# Designing a minibinder against a Xanthomonas Panacea domain

The target is a Panacea domain-containing protein from Xanthomonas, and the sequence used here may represent just one domain of it. The binding site is a largely helical surface with both nonpolar and charged side chains, bordered by loops. The binder is a 64-residue miniprotein with four helices. Every structure here is computed, and any effect on binding is a prediction, not a measurement.

Target sequence: MMGLLSRDQESFDVQKAIAAIGYLVEQTGESMYPLMKMMYLADKIHLERFGRFIAGDSYVAMARGPVPSHAYNLVKCVRGDIQDKALADGRQYFEYVHGTHELKLKVQPDYDELSGSDVDCLDEVVGIYKRLGKWAVRDLSHDTAWSKTWERKKGGRVVKAIKMPVHAIAEQYDDAEKVMSHLRDSTPGEAE

Starting binder sequence: SDDEVLAKAVYKLSQKPLLSRVVQLVKSDSPEVIRLAAELIRVYREGGLEAAKRVFREFLERRR

Computed backbone of the complex, before any changes:
């Protein structure tokens, strides 16, 4: 196949991103920073299991962790910080509260934009958030992919963002069964 | 050996599989398992691989 379709011209799906962010807002009520980290964790799970990001975004390493480039710009458009016609639809769905940095739904997105696998991965991150809170979400997002990328910041210069390659985010767990076996042995079982 | 298997498991949790393990652990109804998930995240953040290995080993030893 020719590489023309593999170019990044149409990788980001704004409507799926609005739906994913809206889903997280509805389920958690969180502010911009935890929302961006939840997007990262959901995308990491989805990439690992299904080989793609939910909305086809890309990631950058910033001082406070990984950030989805286009979803972040979408929220900045909602805030009024930037103008981008490709991302402007977000203002129809979200309201930004400057004092608390909350992102609120004005209009419910079309959740039919999300596949079953998209929702499953978002739900798993919501589950982590509900049981362990936003700081656990942050700490999970400060992974090896982020830290190794961020360590490469250029000698003493202020660098706001460094691209995180997709392959650095994608990982395989060759010994996952051994870990699962140990956890199964350690969990109370009714093998009696 | 058990020591080698435990060290490898803790290494995997601290390097690559932490998110996947936390996803599974938070589905549990057991408060002890939820505490394990929270503790793994916290000790990795604060003490790195060695602290995470200790927490995981202690959990396994209590559940024998």
């Amino acid at each position: 196949m020719m590489g023309l379709l593999s170019r990044d011209q149409e990788s980001f799906d704004v409507q799926k991103a609005i739906a994913a962010i809206g889903y997280l807002v509805e389920q958690t009520g969180e502010s911009m920073y935890p929302l961006m980290k939840m997007m990262y964790l959901a995308d990491k799970i989805h990439l690992e299991r299904f080989g793609r990001f939910i909305a086809g975004d890309s990631y950058v390493a910033m001082a406070r962790g990984p950030v989805p480039s286009h979803a972040y710009n979408l929220v900045k458009c909602v805030r009024g910080d930037i103008q981008d016609k490709a991302l402007a639809d977000g203002r129809q769905y979200f309201e930004y509260v400057h004092g608390t940095h909350e992102l609120k739904l004005k209009v419910q997105p079309d959740y039919d934009e999300l596949s079953g696998s998209d929702v499953d991965c978002l739900d798993e991150v919501v589950g982590i958030y509900k049981r362990l809170g936003k700081w656990a979400v942050r700490d999970l997002s400060h992974d090896t992919a982020w830290s190794k990328t961020w360590e490469r910041k250029k000698g003493g210069r202020v660098v706001k963002a460094i691209k995180m390659p997709v392959h650095a985010i994608a990982e395989q767990y060759d010994d996952a069964e051994k870990v699962m076996s140990h956890l199964r042995d350690s969990t109370p079982g009714e093998a009696e | 050996s058990d020591d080698e298997v435990l060290a490898k498991a803790v290494y995997k949790l601290s390097q690559k599989p932490l998110l996947s393990r936390v996803v599974q652990l938070v589905k549990s109804d057991s408060p002890e398992v939820i505490r394990l998930a929270a503790e793994l995240i916290r000790v990795y953040r604060e003490g790195g691989l060695e602290a995470a290995k200790r927490v995981f080993r202690e959990f396994l030893e209590r559940r024998r």

At the start, the binder's helix 2 lies across target residues L41, I45, I128 and L140, while its helix 3 meets R131, A136 and D139. Each step alters the working design, meaning the best design so far.

## The scaffold and helix 2

The first step combines A9→L and F59→M, and is predicted to be very harmful. Neither binder position, in helix 1 and helix 4 respectively, has a lasting contact with the target, yet the variant can no longer be placed reliably. The contacts do not explain this, although altered packing within the binder is one possibility. Both changes are dropped.

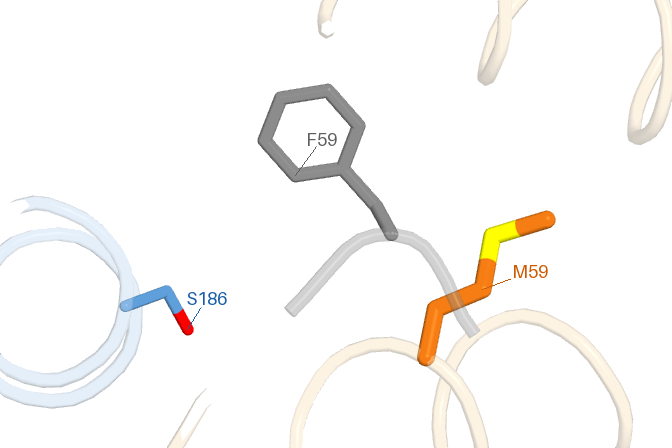
F59→M near target S186, with the old side chain in gray, the new one in orange and the target in blue. These views use one predicted model apiece and draw its polar contacts as dashes; the discussion ignores those that don't recur across predictions.

Next, L19→Y with K27→L in helix 2 is predicted to destabilize the complex severely. Binder L19 nestles against target L41, K44 and I45, and binder K27 forms a salt bridge with E124. Tyrosine may be too bulky for the first site, and leucine cannot pair with a charge at the second. No dependable binding mode emerges to separate these explanations, and the starting design stays.

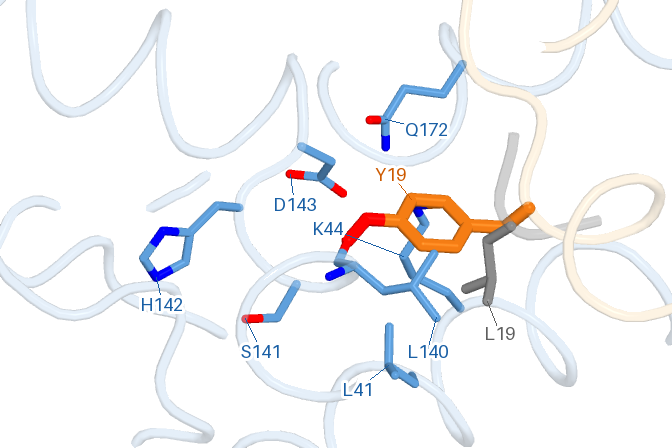
L19→Y among target residues including L41, K44 and L140.

## The loop before helix 2 and the flanks of helix 3

Together, K16→N, R21→A and R63→Y are predicted to be harmless, though no improvement. In the binder's loop, N16 grazes target Q172, Y173 and D174, where K16 had no steady partner. Alanine at 21 gives up the arginine's contact with target M180, and position 63 in helix 4 remains uninvolved. The binder shifts, bringing its P17 against Q172 and breaking the K27 bridge to E124. Gains and losses may cancel, and the changes are not kept.

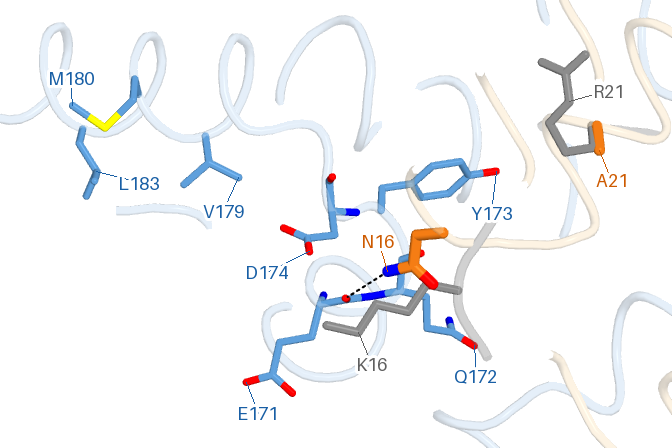
K16→N and R21→A with target Q172, Y173, D174 and M180.

The single change P17→N is predicted to stabilize the complex. Proline in this loop rests on target Y173, whereas asparagine lightly touches E48, Q172 and Y173 from a shifted binder position. Such faint contacts hardly account for the gain. Asparagine does offer a polar side chain, a backbone NH and more flexibility, which may suit this polar edge of the site. The variant becomes the working design.

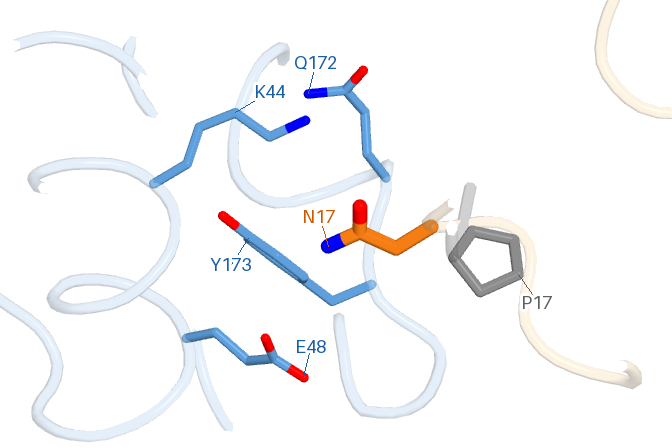
P17→N with target K44, E48, Q172 and Y173.

In helix 3, Y44→I is predicted to leave stability about the same. The tyrosine only brushes target T144, and isoleucine loses even that, while elsewhere binder R21 gains a salt bridge to D174. The ring appears to contribute little, but the working design retains it.

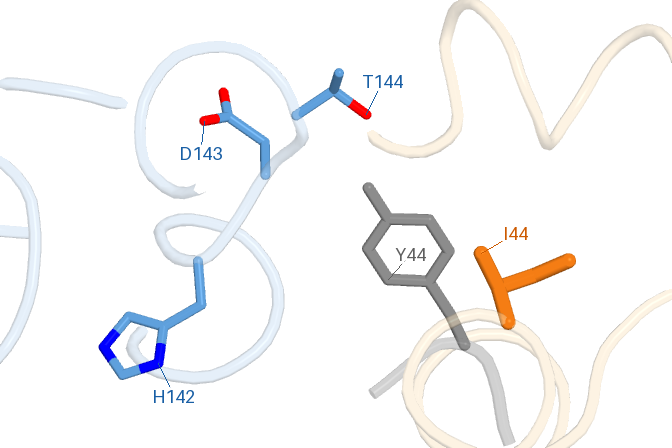
Y44→I beside target H142, D143 and T144.

Back in the loop, N17→L is predicted to be harmful and is rejected. Leucine loses the light contacts with target E48, Q172 and Y173, and a new contact between binder K16 and E171 does not compensate. Since leucine is close to asparagine in size and also has a backbone NH, the comparison suggests that a polar side chain matters here.

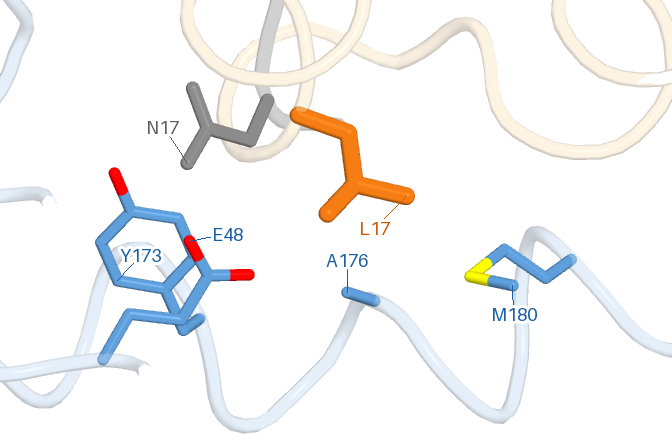
N17→L with target E48, Y173, A176 and M180, the earlier binder superimposed on the new pose.

Pairing A38→L with Y44→H in helix 3 is predicted to destabilize the complex. Alanine at 38 skims target L132, and the larger leucine adds only a glancing contact with A136. Histidine at 44 loses touch with T144. Isoleucine lost that contact harmlessly, so crowding at 38 is a plausible cause, but histidine is not tested alone. Neither change is kept.

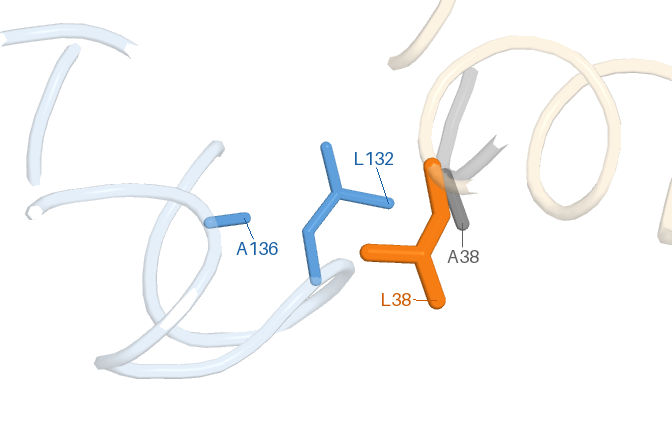
A38→L facing target L132 and A136.

## The central contacts and their surroundings

A large loss of stability is predicted for L18→I with V23→F. These helix 2 positions lie against target L140 and E124, respectively, and the variant has no well-defined placement. Isoleucine branches closer to the backbone than leucine, and phenylalanine is far larger than valine, so either could spoil a close fit. The working design stands.

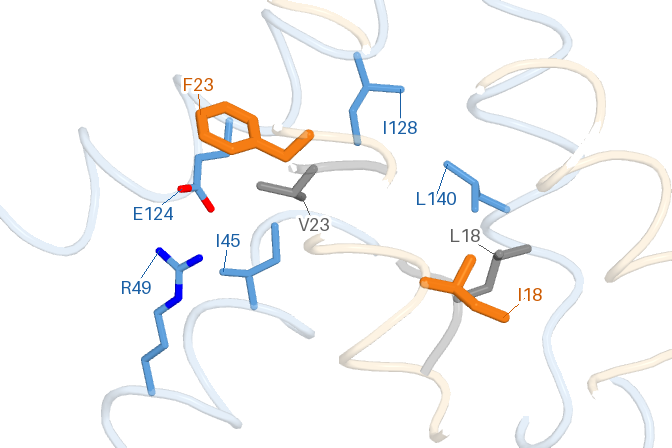
L18→I and V23→F with target I45, E124, I128 and L140, the variant overlaid on the earlier pose.

The charge reversal E39→R in helix 3 is predicted to be harmless. Neither side chain engages the target, which probably explains why so large a chemical difference has no evident effect. It is not carried forward.

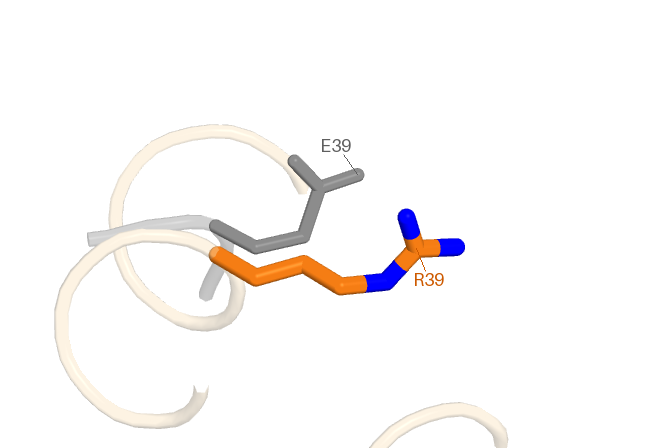
E39→R, with no target residue near enough to be drawn.

In helix 1, K12→F with Q15→R is predicted to be helpful. Position 12 stays clear of the target, while arginine at 15 lies against D174, as glutamine did. Nearby, binder K16 gains a hydrogen bond to the backbone of target E171, the N17 backbone bonds to D174, and R21 forms a salt bridge with D174. Positive charge may help seat the binder against this acidic loop, although the two changes cannot be credited separately. Both enter the working design.

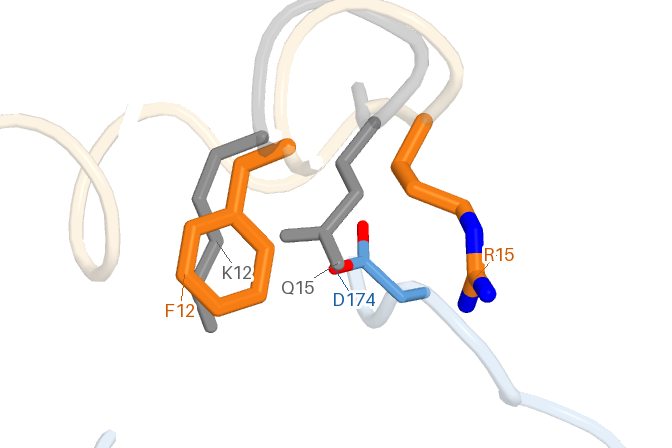
K12→F and Q15→R with target D174.

The combination of R15→K, V26→I and I34→D is predicted to be strongly destabilizing and is discarded. Lysine preserves the charge beside target D174. In helix 2, however, binder V26 fits against I128, R131 and L132 while its backbone hydrogen-bonds to R131, so a larger residue may not fit. In helix 3, I34 lies against R131, and aspartate would remove that nonpolar surface despite its complementary charge. Without a credible model of the complex, the cause remains open.

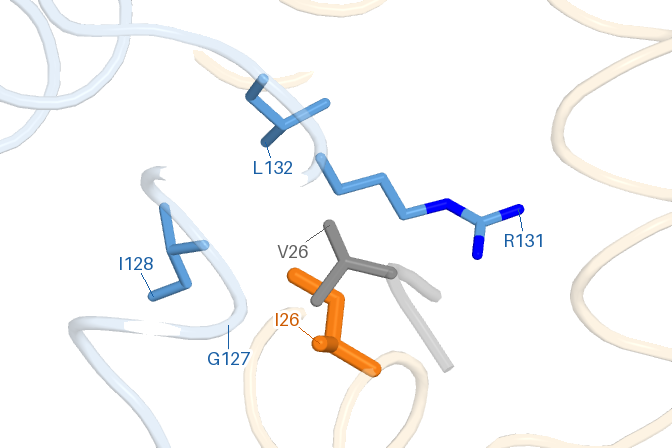
V26→I with target G127, I128, R131 and L132.

Three reductions in size, V10→G, I41→V and V55→A, are together predicted to stabilize the complex. Positions 10 and 55, in helices 1 and 4, do not contact the target. In helix 3, valine at 41 keeps the isoleucine's contacts with A136 and L140 but releases D139, and binder A37 now meets L132. A shorter side chain may let the helix settle closer, though the other changes could also contribute. All three are adopted.

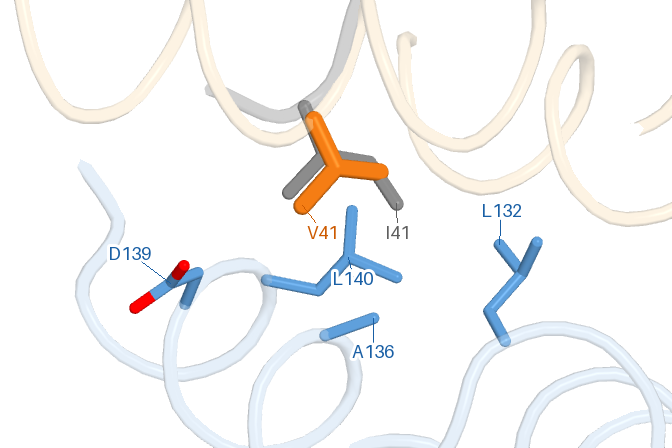
I41→V with target L132, A136, D139 and L140.

## The polar rim

Making N17→Y, S28→Q and R45→H together is predicted to be very harmful. By now, binder N17 hydrogen-bonds to target E48 and, through its backbone, to D174, whereas tyrosine merely grazes E48. The backbone bond from loop residue S28 to R131 gives way to a faint contact. In helix 3, histidine still touches D139 but lacks the arginine's salt bridge to it and hydrogen bond to H142.

The binder also shifts, and its R15 and K16 lose contacts with the target's acidic loop. New contacts from binder Y11 to P188 and L19 to L140 apparently cannot offset so much lost polar bonding, and the variant is set aside.

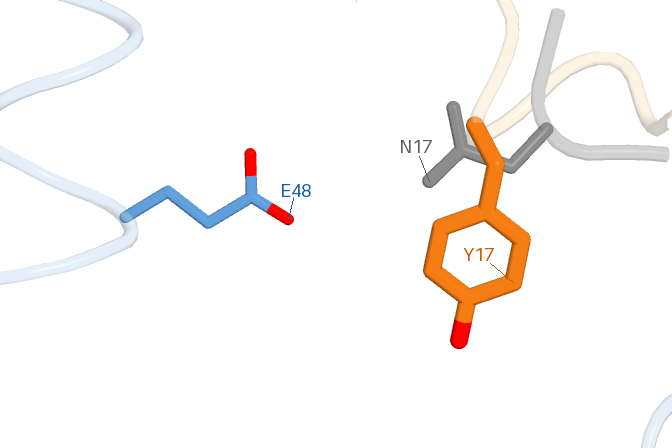
N17→Y beside target E48, with the earlier binder superimposed on the new pose.

The step comprising R15→V, K16→V and V22→A is predicted to destabilize the complex greatly. Both valines lose contact with the target's E171 to D174 stretch, and the polar bonds made by binder N17 and R21 disappear too. In helix 2, alanine scarcely reaches target I128 and L140, which V22 covers. Rim and core both appear weakened, so neither can be singled out, and the working design is unchanged.

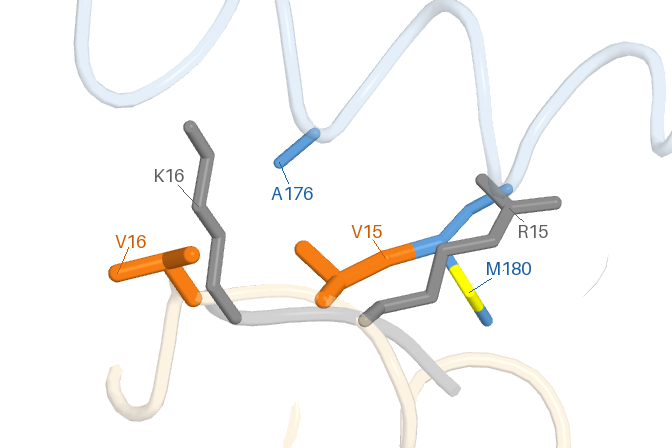
R15→V and K16→V with target A176 and M180, the earlier binder overlaid on the new pose.

On its own, R21→A in helix 2 is predicted to be helpful, and it is kept. The arginine's salt bridge to target D174 goes, but binder K16 forms one instead, giving up its contacts with E171, Q172 and Y173. Binder N17 now rests on Y173, and V23 reaches I128. With K16 available to pair with D174, the arginine may be dispensable, and removing it may improve the fit. That could also explain why R21→A brought no net gain earlier, when K16 was replaced alongside it.

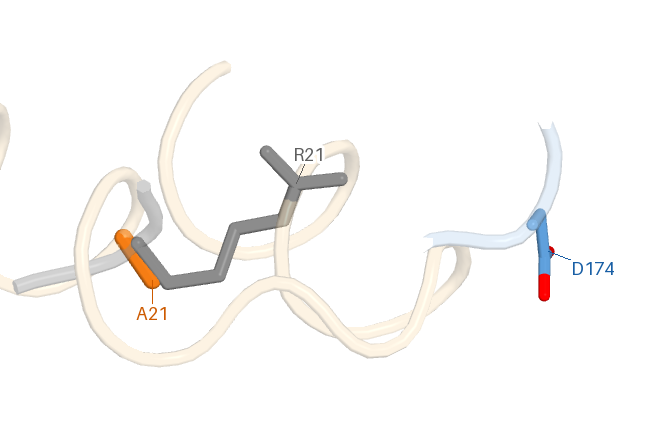
R21→A near target D174.

## The complete interface

This last variant is the best overall, with a confidently modelled interface and predicted binding far better than at the start. It carries V10→G, K12→F, Q15→R, P17→N, R21→A, I41→V and V55→A.

Final binder sequence: SDDEVLAKAGYFLSRKNLLSAVVQLVKSDSPEVIRLAAELVRVYREGGLEAAKRAFREFLERRR

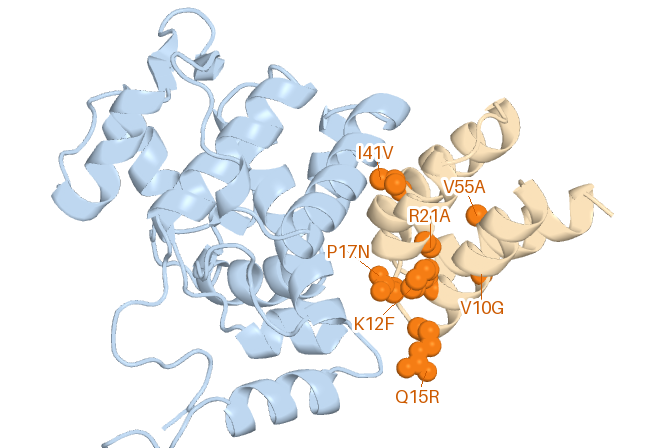
The final complex, with the target in pale blue, the binder in pale orange and side chains that differ from the start as orange spheres.

The predictions favor a core of modestly sized aliphatic side chains. Binder L19 covers target L41, K44 and I45, while L18, V22, V23 and V26 span L140, I128 and L132. From helix 3, I34 meets R131, and the small A37 and V41 meet L132, A136 and L140. The backbone at binder positions 26 and 28 hydrogen-bonds to R131.

At the rim, they favor basic residues at binder positions 15 and 16 beside target D174, asparagine at 17, alanine at 21, and arginine at 45 to pair with D139. The clearest single change to avoid is leucine at 17. Combined changes also warn, less specifically, against aromatic residues at 19 or 23, shrinking V22, enlarging V26 or A38, placing charge at 34, stripping the rim of its basic residues, and assuming that scaffold positions such as 9 and 59 can be changed freely.